# Reviewing an antibody Fv against an anticodon-binding domain-containing protein

An arginine on a strand of the target, an anticodon-binding domain-containing protein, met both chains of the starting antibody Fv, lying against an aspartate and tyrosines. Elsewhere the site offered a glutamate-rich stretch and a helix with exposed hydrophobic side chains.

Target sequence: MRKGKKAMFPLWLSPTQIRLIPVSEHFVDYAWEILDKIEEADIRVDLDDRDISMGKKIREAEKEWIPYIAVIGKEEKETGELAVRIRETGGRNNMGLDELIAEINEKTMGLPKKPLPLPKMLSKRAKFV

Starting Fv: VH: QVQLQESGPGLVAPSQSLSITCTVSGFSLTDYWVNWVRQPPGKGLEWLGMITPGGKTFYNSALKSRLSISKDNSKSQVFLKMNSLHTDDTARYYCARGADGSLDYWGQGTTLTVSS VL: DIVLTQSPASLSASVGETVTITCRASGNINDLLAWYQQKQGKSPQLLVYYAELLADGVPSRFSGSGSGTQYSLKINSLQPEDFGSYYCQHAYSPLKTFGGGTKLEIK

A model of the two together, with the target as the first chain:
């Protein structure tokens, strides 16, 4: 690994390639619309619909090495852009959905695709305290 | 290195217009929002508006009728225009990069004095 | 528009003390709150975003907390370089606002 880079899976092997984080329950339906469009592009996507703090959602996604973390709130809905954290670069970019899809498709072109092996909503996954 | 630098006229007469340029480096205007914030002498911060990577603009409700924000992605420049200046518009004007619901890099600011 | 009310407006504290500054929002802002430090004559600097995440390079003696409409910035073991003004800012919507500020003076 080059100096200063985070540990990560190869993008085509990451169990989740994009994690969507709605800022509250009021944005879950909109996040589902975005999730559907991402799935149409054969990209593995899940949605953190849990009732926990934004800081915890971000920290847990980082601990899982999620390559693209996209935040969805009122600002993102009104602008039509996503607040994206990119693990590979450390970048925190504002991106349109089509731009994000295109970036991932370019980086995974010609590589095998796998289905998401877990429920797409994090609230539907097993919890251990 | 991420940098933002404001440049403006310094002194402007009342009723005239302001034009301030924010020149950015170390990031692309197609990737990040740019916000404008001002601070009158001895007072707090006031958000003026912003422009998205896609060119959509949003403005402070109280100032909306007088403000215009635009950009030139190829020149890495963002422009703030404000019409019908008053002496109350005397302030330091900042541009700042937007990410994660916050303003993570700020310019040094440029001072505008509105005086006869 | 969301209104942010900071308190106190000013405070004095000694080096080594722990201080807490609060920011109350007029409505739920879903943890979309940032904190800034501004030293006299300087540009603001980001300290905290998403209510509790530290910006890069910010000392761990700074911490943010809160949810809903109530948020706090805590500075443990106050240092001489920590004096200045502190501002909260919400990102609940594209129309941002800042709190009125808190001036922190070192005794």
């Amino acid at each position: 690994m080059r100096k200063g880079k985070k540990a990560m899976f190869p993008l085509w092997l990451s169990p989740t390639q994009i994690r969507l984080i709605p800022v509250s329950e009021h944005f879950v339906d909109y996040a589902w619309e975005i999730l559907d469009k991402i799935e149409e592009a054969d990209i593995r996507v899940d949605l953190d619909d849990r009732d926990i703090s934004m800081g915890k959602k971000i920290r847990e996604a980082e601990k899982e090495w999620i390559p693209y973390i996209a935040v969805i709130g009122k600002e993102e809905k009104e602008t039509g852009e996503l607040a994206v954290r990119i693990r590979e670069t450390g970048g925190r970019n504002n991106m349109g959905l089509d731009e994000l899809i295109a970036e991932i498709n370019e980086k995974t072109m010609g590589l095998p695709k796998k289905p998401l092996p877990l429920p797409k909503m994090l609230s539907k996954r097993a919890k251990f305290v | 290195q991420v940098q933002l630098q404001e440049s403006g006229p310094g002194l402007v007469a009342p009723s005239q217009s302001l034009s301030i340029t924010c020149t950015v480096s170390g990031f692309s205007l197609t990737d990040y929002w740019v916000n404008w914030v001002r601070q009158p002498p001895g007072k707090g911060l006031e958000w003026l508006g912003m422009i998205t990577p896609g060119g959509k603009t949003f403005y402070n409700s109280a100032l909306k009728s007088r403000l215009s924000i635009s950009k030139d992605n190829s020149k890495s420049q963002v422009f703030l225009k404000m019409n019908s200046l008053h002496t109350d518009d005397t302030a330091r004007y900042y541009c700042a990069r937007g990410a994660d619901g916050s303003l993570d890099y700020w310019g040094q600011g440029t001072t505008l004095t509105v005086s006869s | 528009d969301i209104v942010l009310t900071q308190s106190p407006a000013s405070l004095s504290a000694s080096v080594g003390e722990t201080v807490t500054i609060t920011c109350r929002a007029s409505g739920n802002i879903n943890d979309l709150l940032a904190w800034y430090q501004q030293k006299q004559g300087k540009s603001p600097q980001l300290l905290v975003y998403y209510a509790e995440l530290l910006a890069d390079g910010v000392p761990s003696r700074f911490s943010g907390s809160g949810s809903g409409t109530q948020y706090s910035l805590k500075i443990n073991s106050l240092q001489p370089e920590d004096f200045g003004s502190y501002y909260c800012q919400h990102a609940y919507s594209p129309l941002k606002t800042f709190g009125g500020g808190t001036k922190l003076e070192i005794k």

Binding was never measured, and all structures and outcomes here are computed predictions. Binder residues are marked HC (heavy chain) or LC (light chain), and unmarked residues belong to the target. Numbering runs sequentially along each chain and follows no antibody scheme. Each step edited the working design, the best one up to that point.

## Step 1: HC D100G

HC D100, in CDR-H3, formed salt bridges with target R85 and R92. In terms of predicted binding, replacing it with glycine was neither a gain nor a loss, and the aspartate stayed. The salt bridges vanished, but HC S102 and the backbone of HC A99 gained hydrogen bonds to R92, which may have compensated.

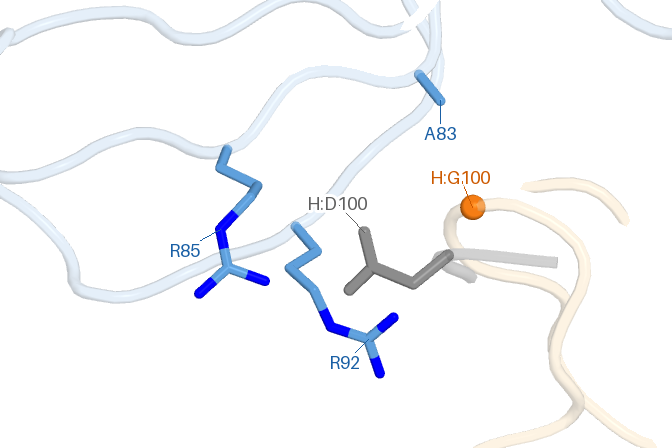
HC D100G near target A83, R85 and R92, with the old side chain in gray, the new in orange and the target in blue. Only one of the repeated predictions is pictured each time, with dashes for its possible hydrogen bonds; a bond that most other predictions lack is treated as absent in the text.

## Step 2: HC D31E

In CDR-H1, HC D31 rested against N93 and made a backbone-to-backbone hydrogen bond with N94. Lengthening it to glutamate tended to leave modelled binding alone and was not adopted. The contacts persisted, as might be expected when the hydrogen bond needs only main-chain atoms.

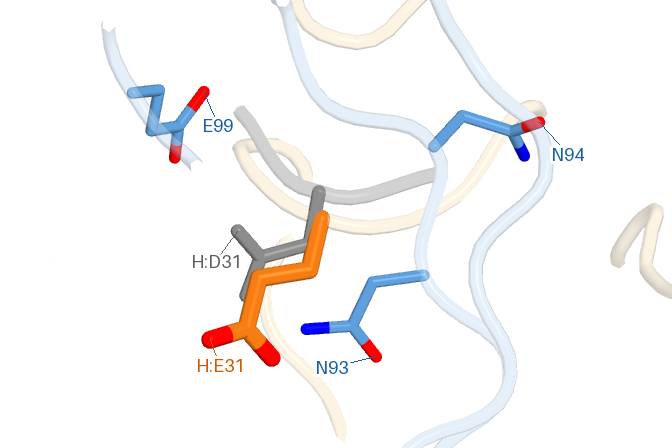
HC D31E beside target N93, N94 and E99.

## Step 3: HC Y32R

The neighbouring HC Y32 lay against R92 and hydrogen-bonded to N93. The bottom line on arginine here was unaffected binding in the prediction, so the tyrosine remained. The arginine bonded to the backbone of R92, and HC D104 gained a salt bridge to that residue, perhaps offsetting the cost of bringing positive charges together.

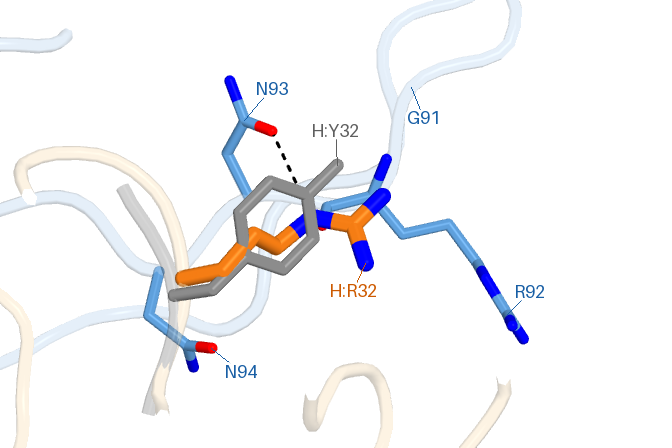
HC Y32R with target G91, R92, N93 and N94.

## Step 4: LC S93T

LC S93, in CDR-L3, touched K74. Following the edit to threonine, the Fv was predicted to bind about as strongly as before, and serine was retained. Threonine made the same contact, so its extra methyl group apparently added little. The hydrogen bond from HC W33 to E81 and the packing of HC K56 against T79 disappeared without evident cost.

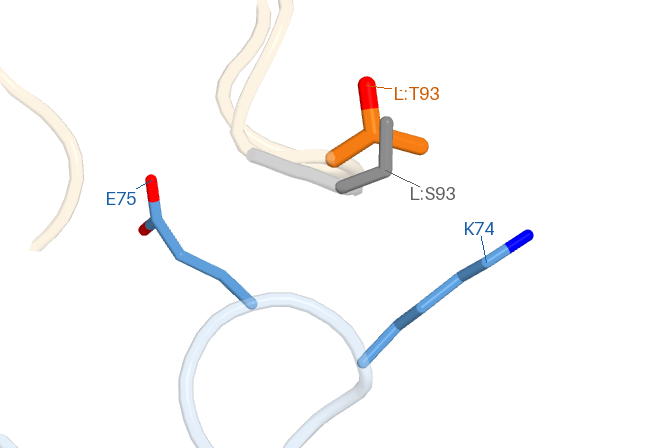
LC S93T next to target K74 and E75.

## Step 5: HC T52E, HC K56R and LC E52G

In CDR-H2, HC T52 and HC K56 both contacted T79, and the lysine also bonded to the E78 backbone. LC E52, in CDR-L2, hydrogen-bonded to S53 and the G55 backbone and formed a salt bridge with R59. Together the edits rendered the Fv a far less potent binder in the prediction and were discarded.

No reliable bound structure emerged. Glutamate at HC 52 may have been repelled by the acidic stretch around T79, and glycine at LC 52 could not pair with R59, but neither effect was isolated.

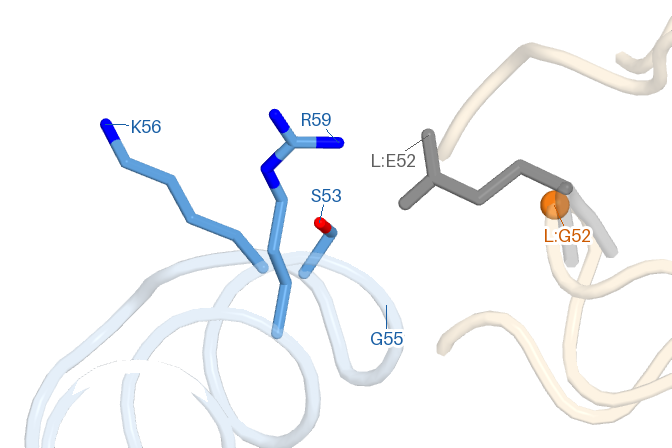
LC E52G with target S53, G55, K56 and R59.

## Step 6: HC T52Q, LC N30V and LC L53I

HC T52 sat against T79, LC N30 in CDR-L1 against V23, and LC L53 along the helix at G55, I58 and R59. For computed binding, this combination was a large step backward and was dropped. The complex was too uncertain to read contacts from. A longer side chain at HC 52, or branching near the backbone at either LC position, could have spoiled the fit.

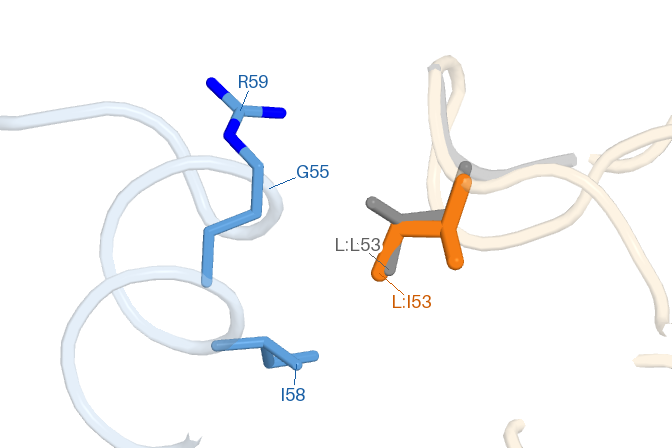
LC L53I beside target G55, I58 and R59.

## Step 7: LC D31R

LC D31, in CDR-L1, leaned on M54 and hydrogen-bonded to its backbone. Arginine in its place worsened predicted binding greatly and was rejected. The Fv could not be placed with confidence. Aspartate is well suited to accepting a bond from an exposed backbone amide at the start of a helix, a role arginine probably could not fill.

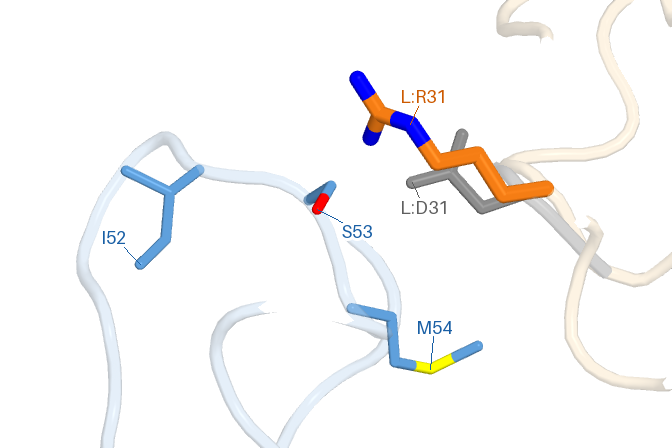
LC D31R near target I52, S53 and M54.

## Step 8: HC D31F

HC D31 still touched N93 and paired with the backbone of N94. The verdict on phenylalanine was improved predicted binding, and it entered the working design. It preserved those contacts and added further backbone hydrogen bonding to N94, while LC E52 lost its bond to G55. Since glutamate had made no difference, the ring may have helped by covering N93 more fully than an acidic side chain could.

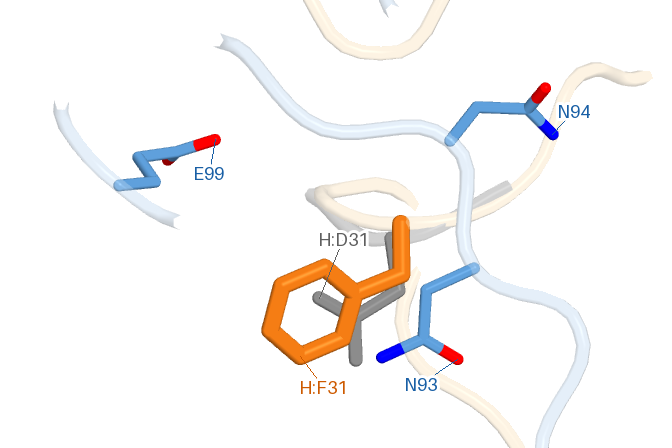
HC D31F beside target N93, N94 and E99.

## Step 9: HC G98P, LC L32S and LC Y49S

HC G98, in CDR-H3, only grazed N94. LC L32, in CDR-L1, packed against V23, and the framework residue LC Y49 now just brushed R85 and R92. After these edits the Fv was expected to bind far more weakly, and none was kept.

Neither serine held a lasting target contact, and the proline scarcely reached R92. HC F31 also lost its packing on N93 and its backbone pairing with N94. Both lost hydrophobic surface and a distorted loop were plausible causes.

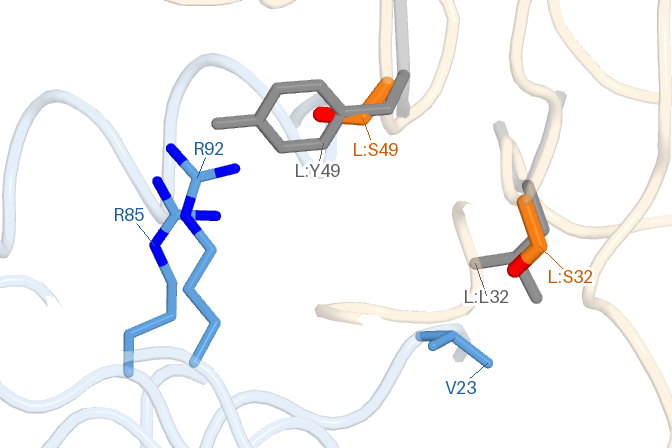
LC Y49S and LC L32S with target V23, R85 and R92.

## Step 10: HC P53Y

HC P53, in CDR-H2, rested on N94. Tyrosine made the Fv a less potent binder in the model, so proline stayed. The ring reached E81, N94 and M95 and its residue bonded to the G96 backbone, while HC W33 gained packing and HC T52 a hydrogen bond at E81. These added contacts did not explain the loss, though the bulk may have strained the fit.

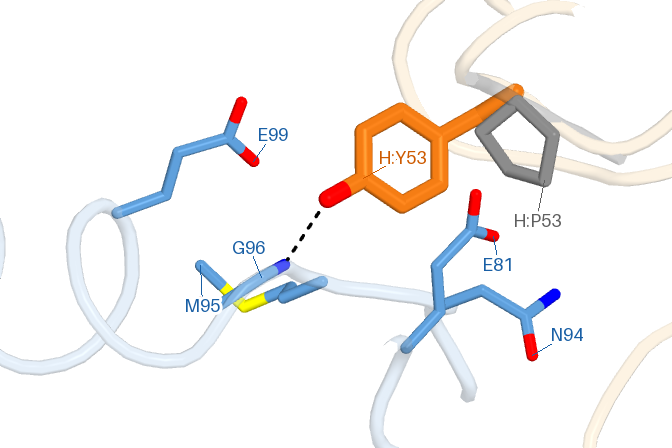
HC P53Y among target E81, N94, M95, G96 and E99.

## Step 11: HC P53T

The same proline, lying against N94, was next changed to threonine. In predicted binding this was an improvement over the working design, and it was carried forward. HC T53 touched E81 and N94 and hydrogen-bonded to E81 through both backbone and side chain. LC Y49 also bonded to R92.

HC W33 and HC T52 gained the same E81 contacts as with tyrosine, so those alone were not enough. The likelier advantage was that threonine offered the carboxylate a backbone NH, which proline lacks, and a nearby hydroxyl, all with little bulk.

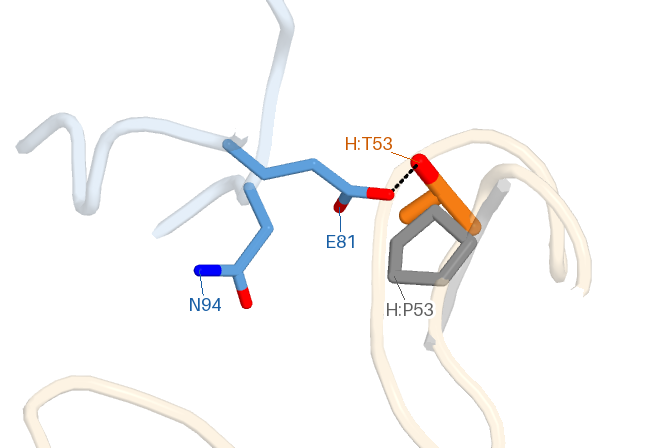
HC P53T with target E81 and N94.

## Step 12: HC F31Q, HC T53L and LC L53N

HC F31 covered N93, HC T53 bonded to E81, and LC L53 lay on G55, I58 and R59. Taken together, the replacements worsened computed binding and were set aside.

HC Q31 kept the backbone bond to N94 but no longer packed on N93. HC L53 retained its backbone bond to E81 and reached M95, but the hydroxyl bond was gone, as was the bond from HC T52. LC N53 hardly met the helix. Any of these losses could have contributed.

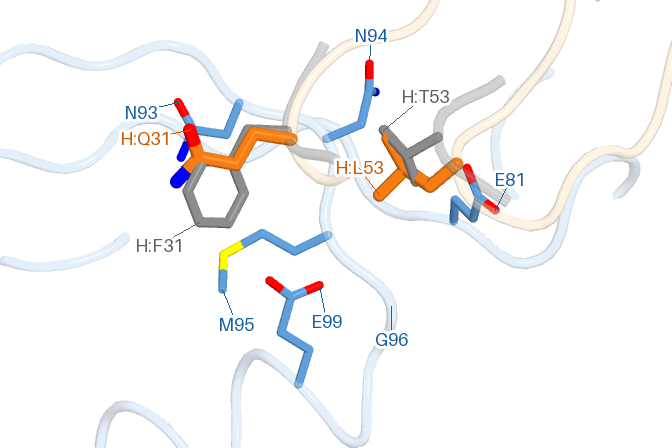
HC T53L and HC F31Q near target E81, N93, N94 and M95.

## Step 13: LC L32D

LC L32 made a hydrophobic contact with V23. The predicted result of aspartate there was much poorer binding, and leucine was kept. The aspartate found no stable partner, and new packing of LC Y50 against V71 did not make up for it. Putting a charge beside valine probably sacrificed packing and made it costly to exclude water.

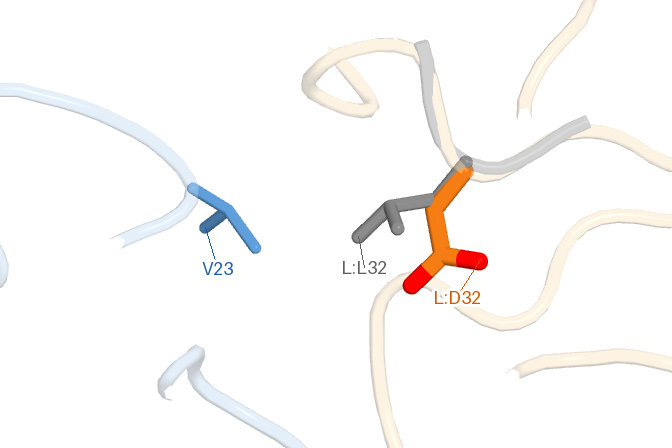
LC L32D and target V23.

## Step 14: HC T52R, HC A99Q and LC E52N

HC T52 touched T79 and bonded to E81, HC A99 in CDR-H3 lay against R92, and LC E52 engaged S53, G55 and R59. Following these edits, the Fv was predicted to bind much more weakly, and the working design stood. No dependable arrangement of the complex was obtained. Crowding by the larger HC side chains and removal of the charge facing R59 were both possible reasons.

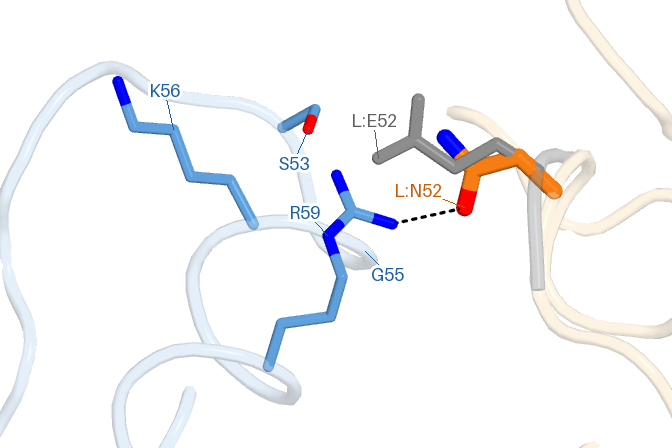
LC E52N with target S53, G55, K56 and R59.

## Step 15: HC Y32N, HC G101K and LC A91S

HC Y32 packed against R92 and bonded to its backbone and to N93. HC G101 in CDR-H3 and LC A91 in CDR-L3 only skimmed E75. The edits rendered the Fv a more potent binder in the prediction, and all were adopted.

HC K101 formed salt bridges with E75 and E76 and packed against E76 and A83. HC N32 kept only the bond to the R92 backbone, LC S91 remained marginal, and HC T53 lost its packing on N94. Lysine pairing with the acidic helix was the most plausible source of the gain, but it was never tested alone.

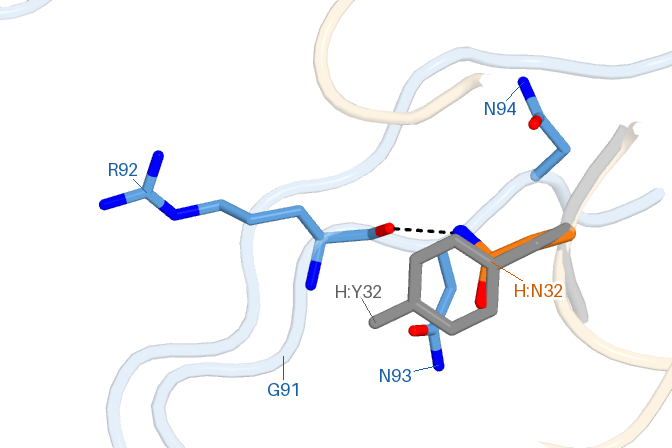
HC Y32N beside target G91, R92, N93 and N94.

## The design with HC D31F, HC Y32N, HC P53T, HC G101K and LC A91S

The best design overall combined the edits of steps 8, 11 and 15. It was predicted to bind far better than the starting Fv, and its interface was modelled with confidence.

Final Fv: VH: QVQLQESGPGLVAPSQSLSITCTVSGFSLTFNWVNWVRQPPGKGLEWLGMITTGGKTFYNSALKSRLSISKDNSKSQVFLKMNSLHTDDTARYYCARGADKSLDYWGQGTTLTVSS VL: DIVLTQSPASLSASVGETVTITCRASGNINDLLAWYQQKQGKSPQLLVYYAELLADGVPSRFSGSGSGTQYSLKINSLQPEDFGSYYCQHSYSPLKTFGGGTKLEIK

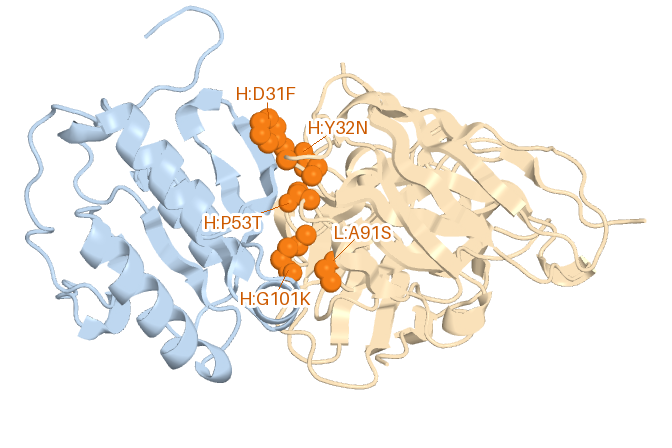
The whole final complex, with the target in pale blue, the binder in pale orange and side chains that differ from the start as orange spheres.

## What this target wants from a binder

The predictions favored compact hydrogen-bond donors around target E81, supplied by HC T52, HC T53 and the HC G54 backbone, with HC W33 alongside. They favored phenylalanine at HC 31 over N93, with the backbone paired to N94. The best design also faced E75 with lysines at LC 96 and HC 101, the latter reaching E76 too, although its benefit was seen only in combination.

On the light chain, the clearest preferences were for hydrophobic LC L32 against V23 and the hydrogen-bond acceptor LC D31 at the M54 backbone. Contacts around R92 were more forgiving, since HC 32 and HC 100 each tolerated a very different residue.

The predictions argued against aspartate at LC 32, arginine at LC 31 and a bulky ring at HC 53, even one that added contacts. Every combination that enlarged HC T52, removed the acid at LC E52 or replaced LC L53 also fared worse, so those residues are best preserved until single edits separate their effects.